# Fitting a minibinder to a helical patch on an aminotransferase domain

How does a small protein cover a greasy surface that is studded with charges? This site, on an aminotransferase class V domain-containing protein from Paenibacillaceae, mixes aliphatic and aromatic side chains with glutamates and arginines. Burying the first kind is generally favorable, while the second needs polar partners to replace lost water.

The target sequence: MKSLVDKSLFLGLDCCTWLYSGAETPTLRGSLDAVNEYLHRRSKGPLGRERNSLVEAVCKQNVASLLHGRAEDVALISNTSEAIGIIAGSIPFRQGDNIVINTLEFPSGVLPWLGLQQKGVEVRVVGHTNWQVSIEDILAQVDHRTRLVMTSHVSYMSGSRMDYRRLYQSLKKTDALLLLDVTQSMGVVPVYLEDTDFIVCSSYKWLLSIHGAGILAVNQSDRVRDLVFRTPGWRSIQEQFGPSRFETYTLHEDARRYERGFPSYPSLYSLAYSTGFLVEIGIENIESHVLQLGEELIEQMRTRGYEVMTPDEQSLRAGNISFVCDQGSRVAESLQQKDVYVWGGDGRVRASLHLFNDSADVEKLIELLPDPSSLN

The starting 69-residue minibinder: MKKKKKKAIEEKIKAYNKLFKLLISGLMDNVSKEEIEKALKEYEKVFKESNFPPSPLYKIIKEALEKRS

In silico complex, binder last:
Amino acid sequence: MKSLVDKSLFLGLDCCTWLYSGAETPTLRGSLDAVNEYLHRRSKGPLGRERNSLVEAVCKQNVASLLHGRAEDVALISNTSEAIGIIAGSIPFRQGDNIVINTLEFPSGVLPWLGLQQKGVEVRVVGHTNWQVSIEDILAQVDHRTRLVMTSHVSYMSGSRMDYRRLYQSLKKTDALLLLDVTQSMGVVPVYLEDTDFIVCSSYKWLLSIHGAGILAVNQSDRVRDLVFRTPGWRSIQEQFGPSRFETYTLHEDARRYERGFPSYPSLYSLAYSTGFLVEIGIENIESHVLQLGEELIEQMRTRGYEVMTPDEQSLRAGNISFVCDQGSRVAESLQQKDVYVWGGDGRVRASLHLFNDSADVEKLIELLPDPSSLN
Amino acid sequence: MKKKKKKAIEEKIKAYNKLFKLLISGLMDNVSKEEIEKALKEYEKVFKESNFPPSPLYKIIKEALEKRS
């Protein structure tokens, strides 16, 4: 299989094997140009500023396209930790309420909920089996006091892909909201805002952008009518300079209410380019490519005797392929010395496949991996 | 076949890059309506052949041009 695009569209891909997209992606040349243009525009005074709103609007439209939602459902903020914090602060939790999370989550999907224990909110943690979290096990923890279920679409750890759409159909029969972290899925497999209550996503991984921008999307429905946002900034409100600005304010009715101040515009210029780049390629084309490469990689990993953490079935995975490796950090460092980039640590190695990967990348990794028996 | 799909994608990216450059550089104010219309038509040809919906960027530029007439 060959890359979906010329690798020269990225900085430096001709000099390495990049299997690191679950952590960071290589820079698109178009994103570099966009950031450079932003910096030039700053030197144009008021004329330079008026383009920022257009780029922001394009970015929101591209994000909405990738989420099968509307631009007004999208807030562009600093990062996913901020997005989750906004949601945690907006849900009117009461003593005796509970939240359901699971053992395949990243710390940003755990820590804000542990902070709510001081208010008498119980955090229920669902375990995994064979590196997957069962929807049935999640639902077994949901009761009439459950206010939120948080889970990832695709696990950063195992690479398993949850059928969140089926989970949401069951949760819609309850008062429990669904927060879906799509950081490891958006940009590589389809995502549908209508099948969750909230989406959070980082921009510097599968979305092919840089740090400084995060996505919060809200499926506007009666399920979220009770949200109370109490920490607005000057961009959150309808009239920034109205005559009553020292007495009262009116929040935007859409997701703009969560945008407190100016965002990182260099990050938004990069993200506007990269999300449009993904839209032009088509997520279905990317998914098909990545799932086929993943099949090649999983098969060869098993032939080498590695224990694969990621499910074989294409519907149960995306771009992340993880395998058990107690010396994962050492293996990743050894590969890096040969210009093969993977993530390694916490008992695993993770190879991440995106649109620019090919069979030669897979073959290079397999050639350089040690025999598992030599790692004891 | 993969070669045919890859070529179609590359043509879309080339047309997309041209539209994106018009947006970010401010050239829309300093570029003739004919030049903008040419870039839009180039993109239209490419997305019609690919059976993909047009990019949000295309729609925004087209609407902005129409409002100026």

Nothing here is measured in a lab: the structures are predicted, and each effect is judged from a computed assessment of the interface. Each candidate makes one or more swaps in the template, the best binder so far.

## Along the binder's helices

What does I60S do in the third helix? Computed binding is about level, so the template stays. Ile60 rests against target Val58, whereas serine hydrogen-bonds to target Gln61. One contact may offset the other.

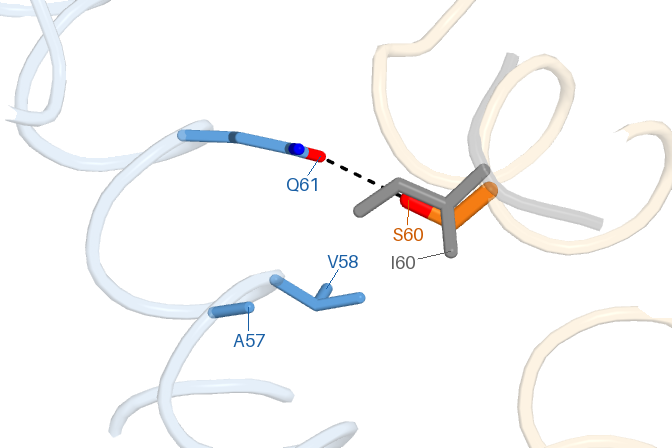
I60S beside target Ala57, Val58 and Gln61, with the old side chain gray, the new one orange and target residues blue. Dashes in these pictures mark polar contacts in a single prediction; the discussion ignores those that don't recur across predictions.

How about I9D with Y43H? The pair is predicted to bind worse. In the template, Ile9 touches target Ile281 and Tyr43 hydrogen-bonds to target Glu280. The candidate has no reliable modelled position, but a charge at a greasy contact and a shorter reach to the glutamate are both plausible costs.

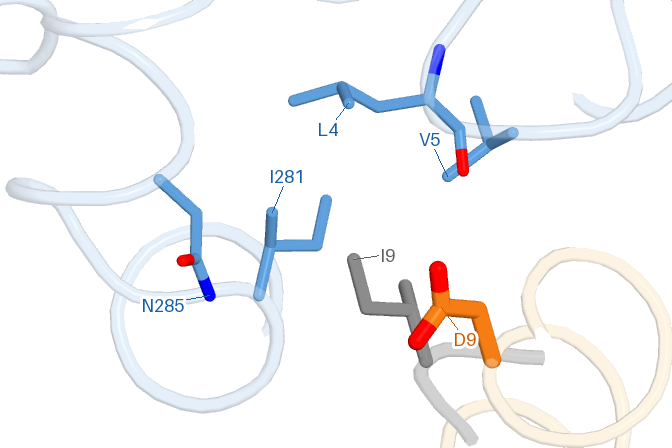
I9D among target Leu4, Val5, Ile281 and Asn285.

What happens with L23I and L57K? Computed binding goes down. Binder Leu23 covers target Leu54 and Val58, and binder Leu57 meets that same valine. The new contacts are uncertain; either altered branching or added charge could disturb this nonpolar cluster.

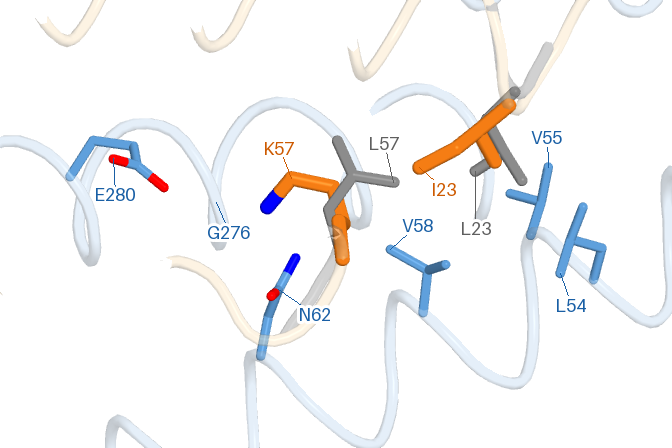
L23I and L57K near target Leu54, Val55, Val58 and Asn62.

## The first helix and the loops

How does I13F fare alongside D29E? It scores far below the template. Binder Ile13 sits against target Phe277 and Glu280, while Asp29, in a binder loop, forms a salt bridge with target Arg51. A phenyl ring may crowd the site, though there is no trustworthy arrangement to inspect.

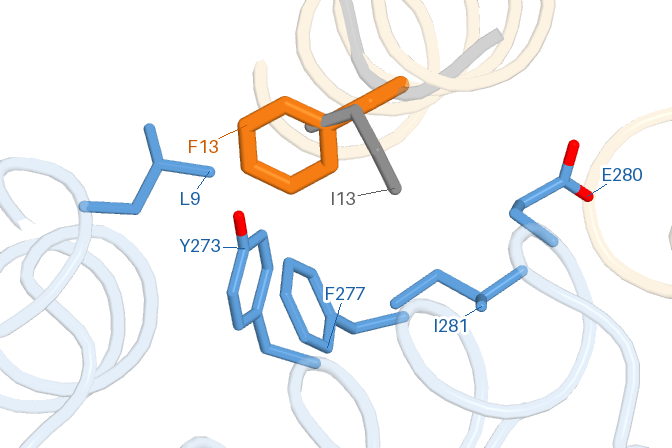
I13F with target Leu9, Phe277, Glu280 and Ile281.

And I13F combined with S25Y and Y43R? This is a poorer predicted binder, with uncertain placement. Besides enlarging Ile13, it replaces binder Tyr43, a partner of target Glu280, and adds bulk at binder Ser25, which only grazes target Glu37 and Arg41. Any of the three could contribute.

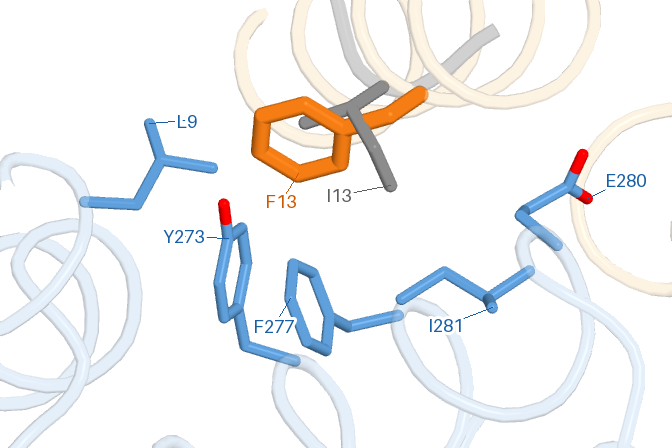
I13F near target Tyr273, Phe277 and Ile281.

What about I13A, F20D and F52A together? The predicted effect is strongly negative, and the new contacts are unresolved. Binder Phe20 lies on target Ala34, Ala272 and Tyr273, where burying aspartate is probably costly. The alanines also trim binder Ile13 and the lightly engaged Phe52, so the blame cannot be assigned.

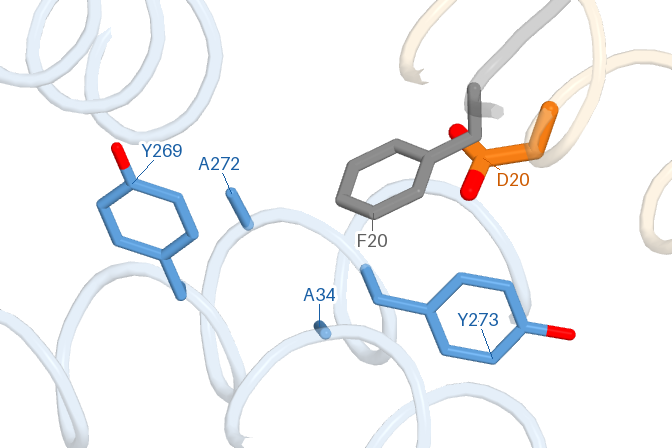
F20D facing target Ala34, Tyr269, Ala272 and Tyr273.

Where do I24R, S25W and S55H lead? Computed binding drops sharply, leaving no dependable geometry. Binder Ile24 normally nestles against target Ala34, Glu37 and Tyr269, and binder Ser55 hydrogen-bonds to target Glu280. All three replacements are larger, so crowding is one possible cause.

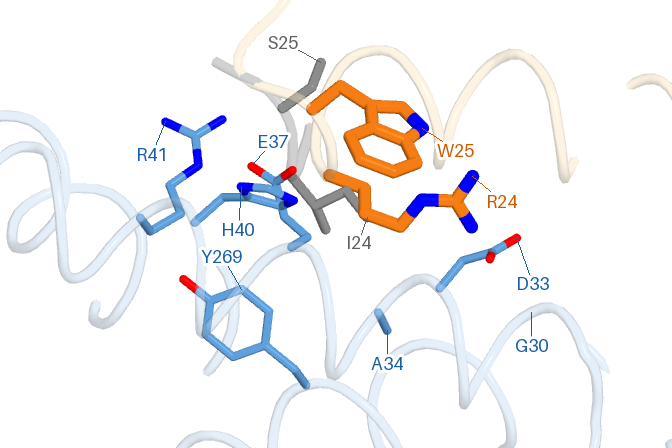
I24R and S25W by target Ala34, Glu37, Arg41 and Tyr269.

What comes of I24L, F52R and I60F? The trio is predicted to bind better and becomes the template. Leu24 keeps target Glu37 and Tyr269, loses Ala34, and hydrogen-bonds through its backbone to target Arg41. Where Phe52 hardly made contact, Arg52 pairs with target Glu284 and bonds to the backbone of target Val279. Phe60 extends coverage from target Val58 to Leu54. Charge pairing and broader packing may both help, but no swap is tested alone.

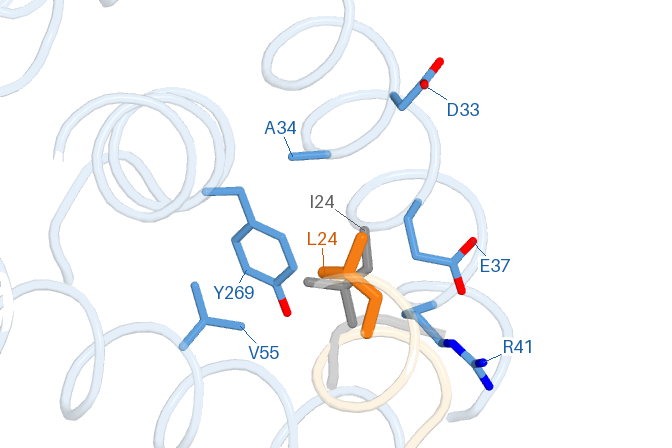
I24L alongside target Ala34, Glu37, Arg41 and Tyr269.

## Around the target's Tyr273 and Glu280

What does N17S change? The candidate scores below the template. Binder Asn17 both hydrogen-bonds to target Tyr273 and leans on it, while serine keeps only the bond. The lost packing probably matters, although several contacts elsewhere also shift.

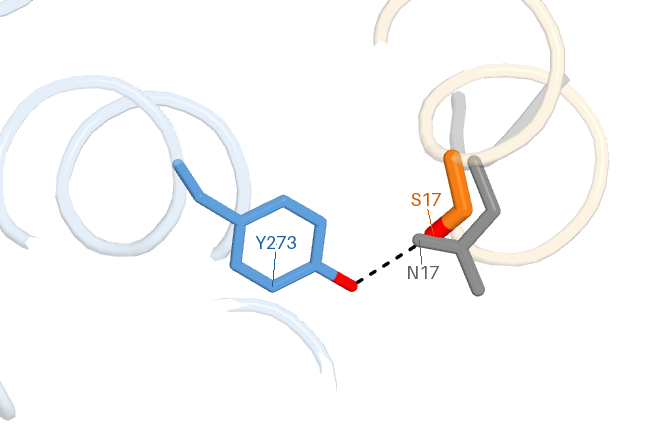
N17S next to target Tyr273.

How do Y16R and L23N perform together? They make a much poorer predicted binder that cannot be placed with confidence. Binder Tyr16 spreads over target Tyr273, Gly276, Phe277 and Glu280, and binder Leu23 over target Leu54, Val55 and Val58. Strongly polar replacements may suit these largely nonpolar contacts badly.

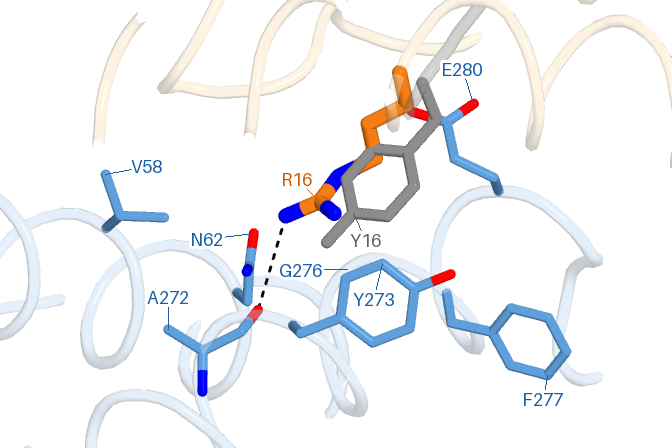
Y16R amid target Tyr273, Gly276, Phe277 and Glu280.

What is the effect of K12R? Computed binding goes up, and the swap is carried forward. In the template, Lys12 hydrogen-bonds to the backbone of target Glu280; arginine instead forms a salt bridge with its side chain and retains the packing. Binder Arg52 picks up a bond to that backbone, and binder Ile13 reaches target Ile281. Arginine's broad, flat tip may fit the carboxylate better.

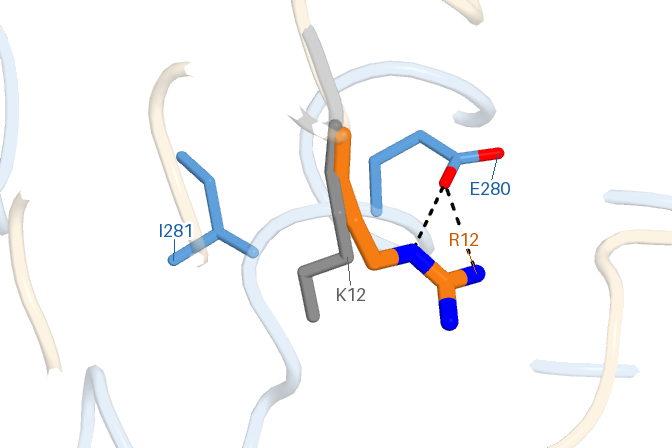
K12R beside target Glu280 and Ile281.

And Y16S by itself? Predicted binding is essentially unchanged, and the template keeps tyrosine. Serine gives up the ring's contacts with target Tyr273, Gly276 and Phe277, but still touches target Glu280 and adds a hydrogen bond to it. That bond may compensate, or the ring may contribute less than its footprint suggests.

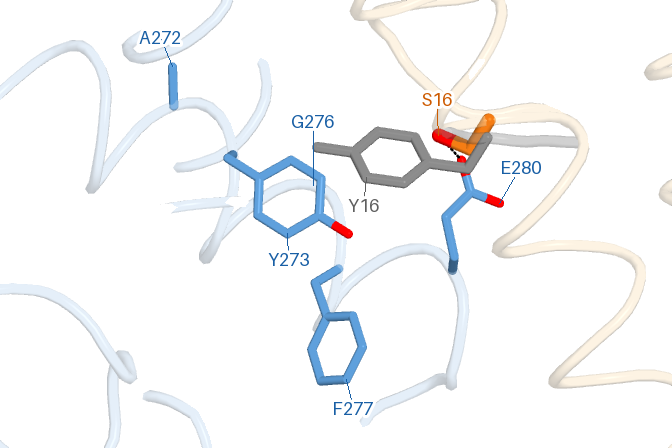
Y16S opposite target Tyr273, Gly276, Phe277 and Glu280.

## From the target's Arg51 across the interface

What does D29E do alone? It scores about the same as the template and is not kept. The salt bridge to target Arg51 disappears, while the backbone of binder Leu24 switches from target Arg41 to Arg51. This tolerance hints that I13F drove the earlier loss when the two were paired, though the template has since changed.

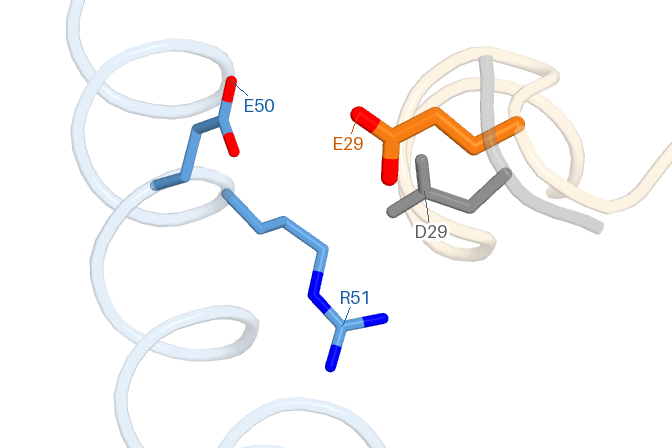
D29E near target Glu50 and Arg51.

What follows from I13K, D29W and R52L? The candidate is predicted to bind far worse, with no clear docking arrangement. Lysine puts charge where binder Ile13 meets target Leu9, Phe277 and Ile281, a likely penalty. The other swaps remove the side chains that engage target Arg51 and the backbone of target Val279 and Glu280.

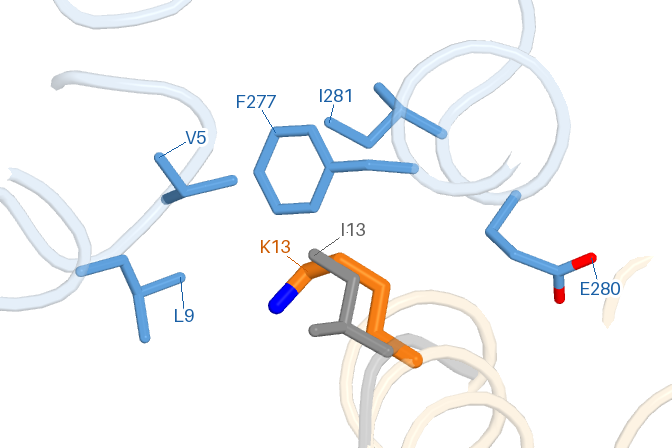
I13K among target Leu9, Phe277 and Ile281.

How does Y43W do with L57A? Computed binding falls steeply. Trp43 loses tyrosine's hydrogen bond and packing with target Glu280, and Ala57 no longer reaches target Val58. Neither holds a steady contact, and gains elsewhere apparently fail to compensate.

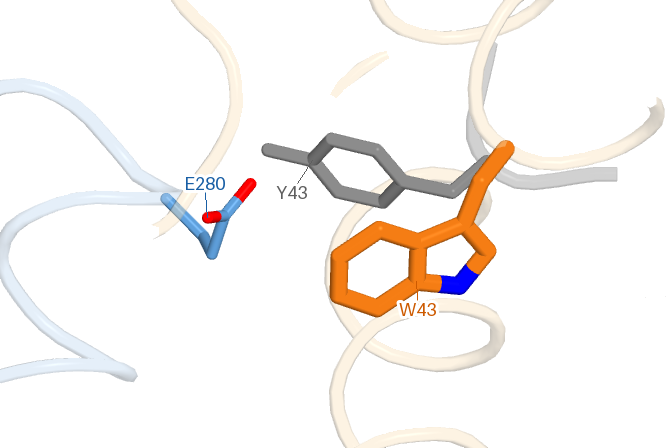
Y43W beside target Glu280.

What about N30E with L57I? The predicted effect is positive, and both swaps are kept. Binder Asn30 has no stable partner, but Glu30 forms salt bridges with target Arg41 and Arg51. Ile57 preserves the contact with target Val58. The new charge pairs are the likelier explanation, although the swaps are not separated and binder Asp29 now sits near the like-charged target Glu50.

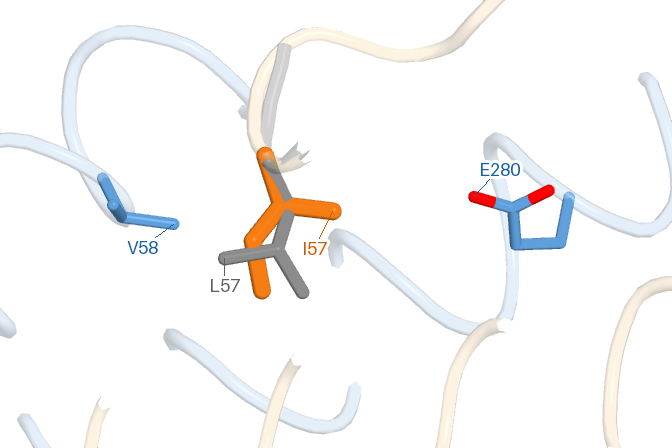
L57I with target Val58 and Glu280.

## What this surface wants

The best design carries K12R, I24L, N30E, F52R, L57I and I60F. It is predicted to bind far better than the start, with a confidently modelled interface.

Its sequence: MKKKKKKAIEERIKAYNKLFKLLLSGLMDEVSKEEIEKALKEYEKVFKESNRPPSPIYKFIKEALEKRS

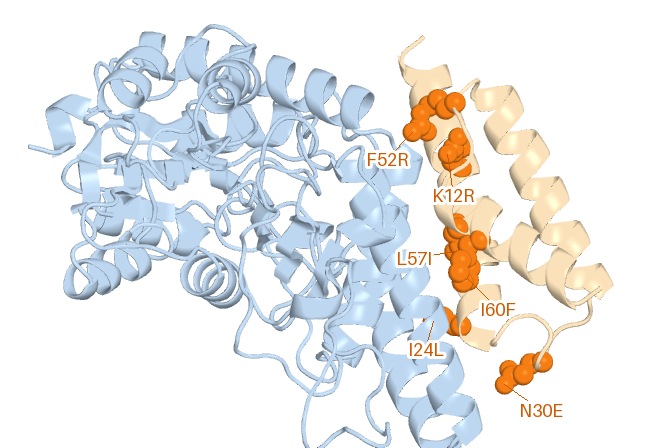
The whole final complex, with the target pale blue, the binder pale orange and side chains that differ from the start as orange spheres.

The predictions favor a nonpolar stripe on the binder's first helix, made of Ile9, Ile13, Phe20, Leu23 and Leu24, with Ile57 and Phe60 covering the patch around target Val58. Asparagine is favored over serine at binder position 17, while serine is tolerated at 16 and, in the starting design, at 60.

Around that stripe, the favored designs match the target's charges. Binder Arg12 and Arg52 face target Glu280 and Glu284, binder Tyr43 and Ser55 offer hydroxyls to target Glu280, and binder Glu30 meets target Arg41 and Arg51.

The predictions disfavor candidates that put charge at binder positions 9, 13, 20, 24 or 57, resize Ile13, or replace Leu23 or Tyr43. Those warnings come from combined swaps, so the overall pattern is firmer than any single rule: keep the greasy contacts snug and give nearby charges opposite partners.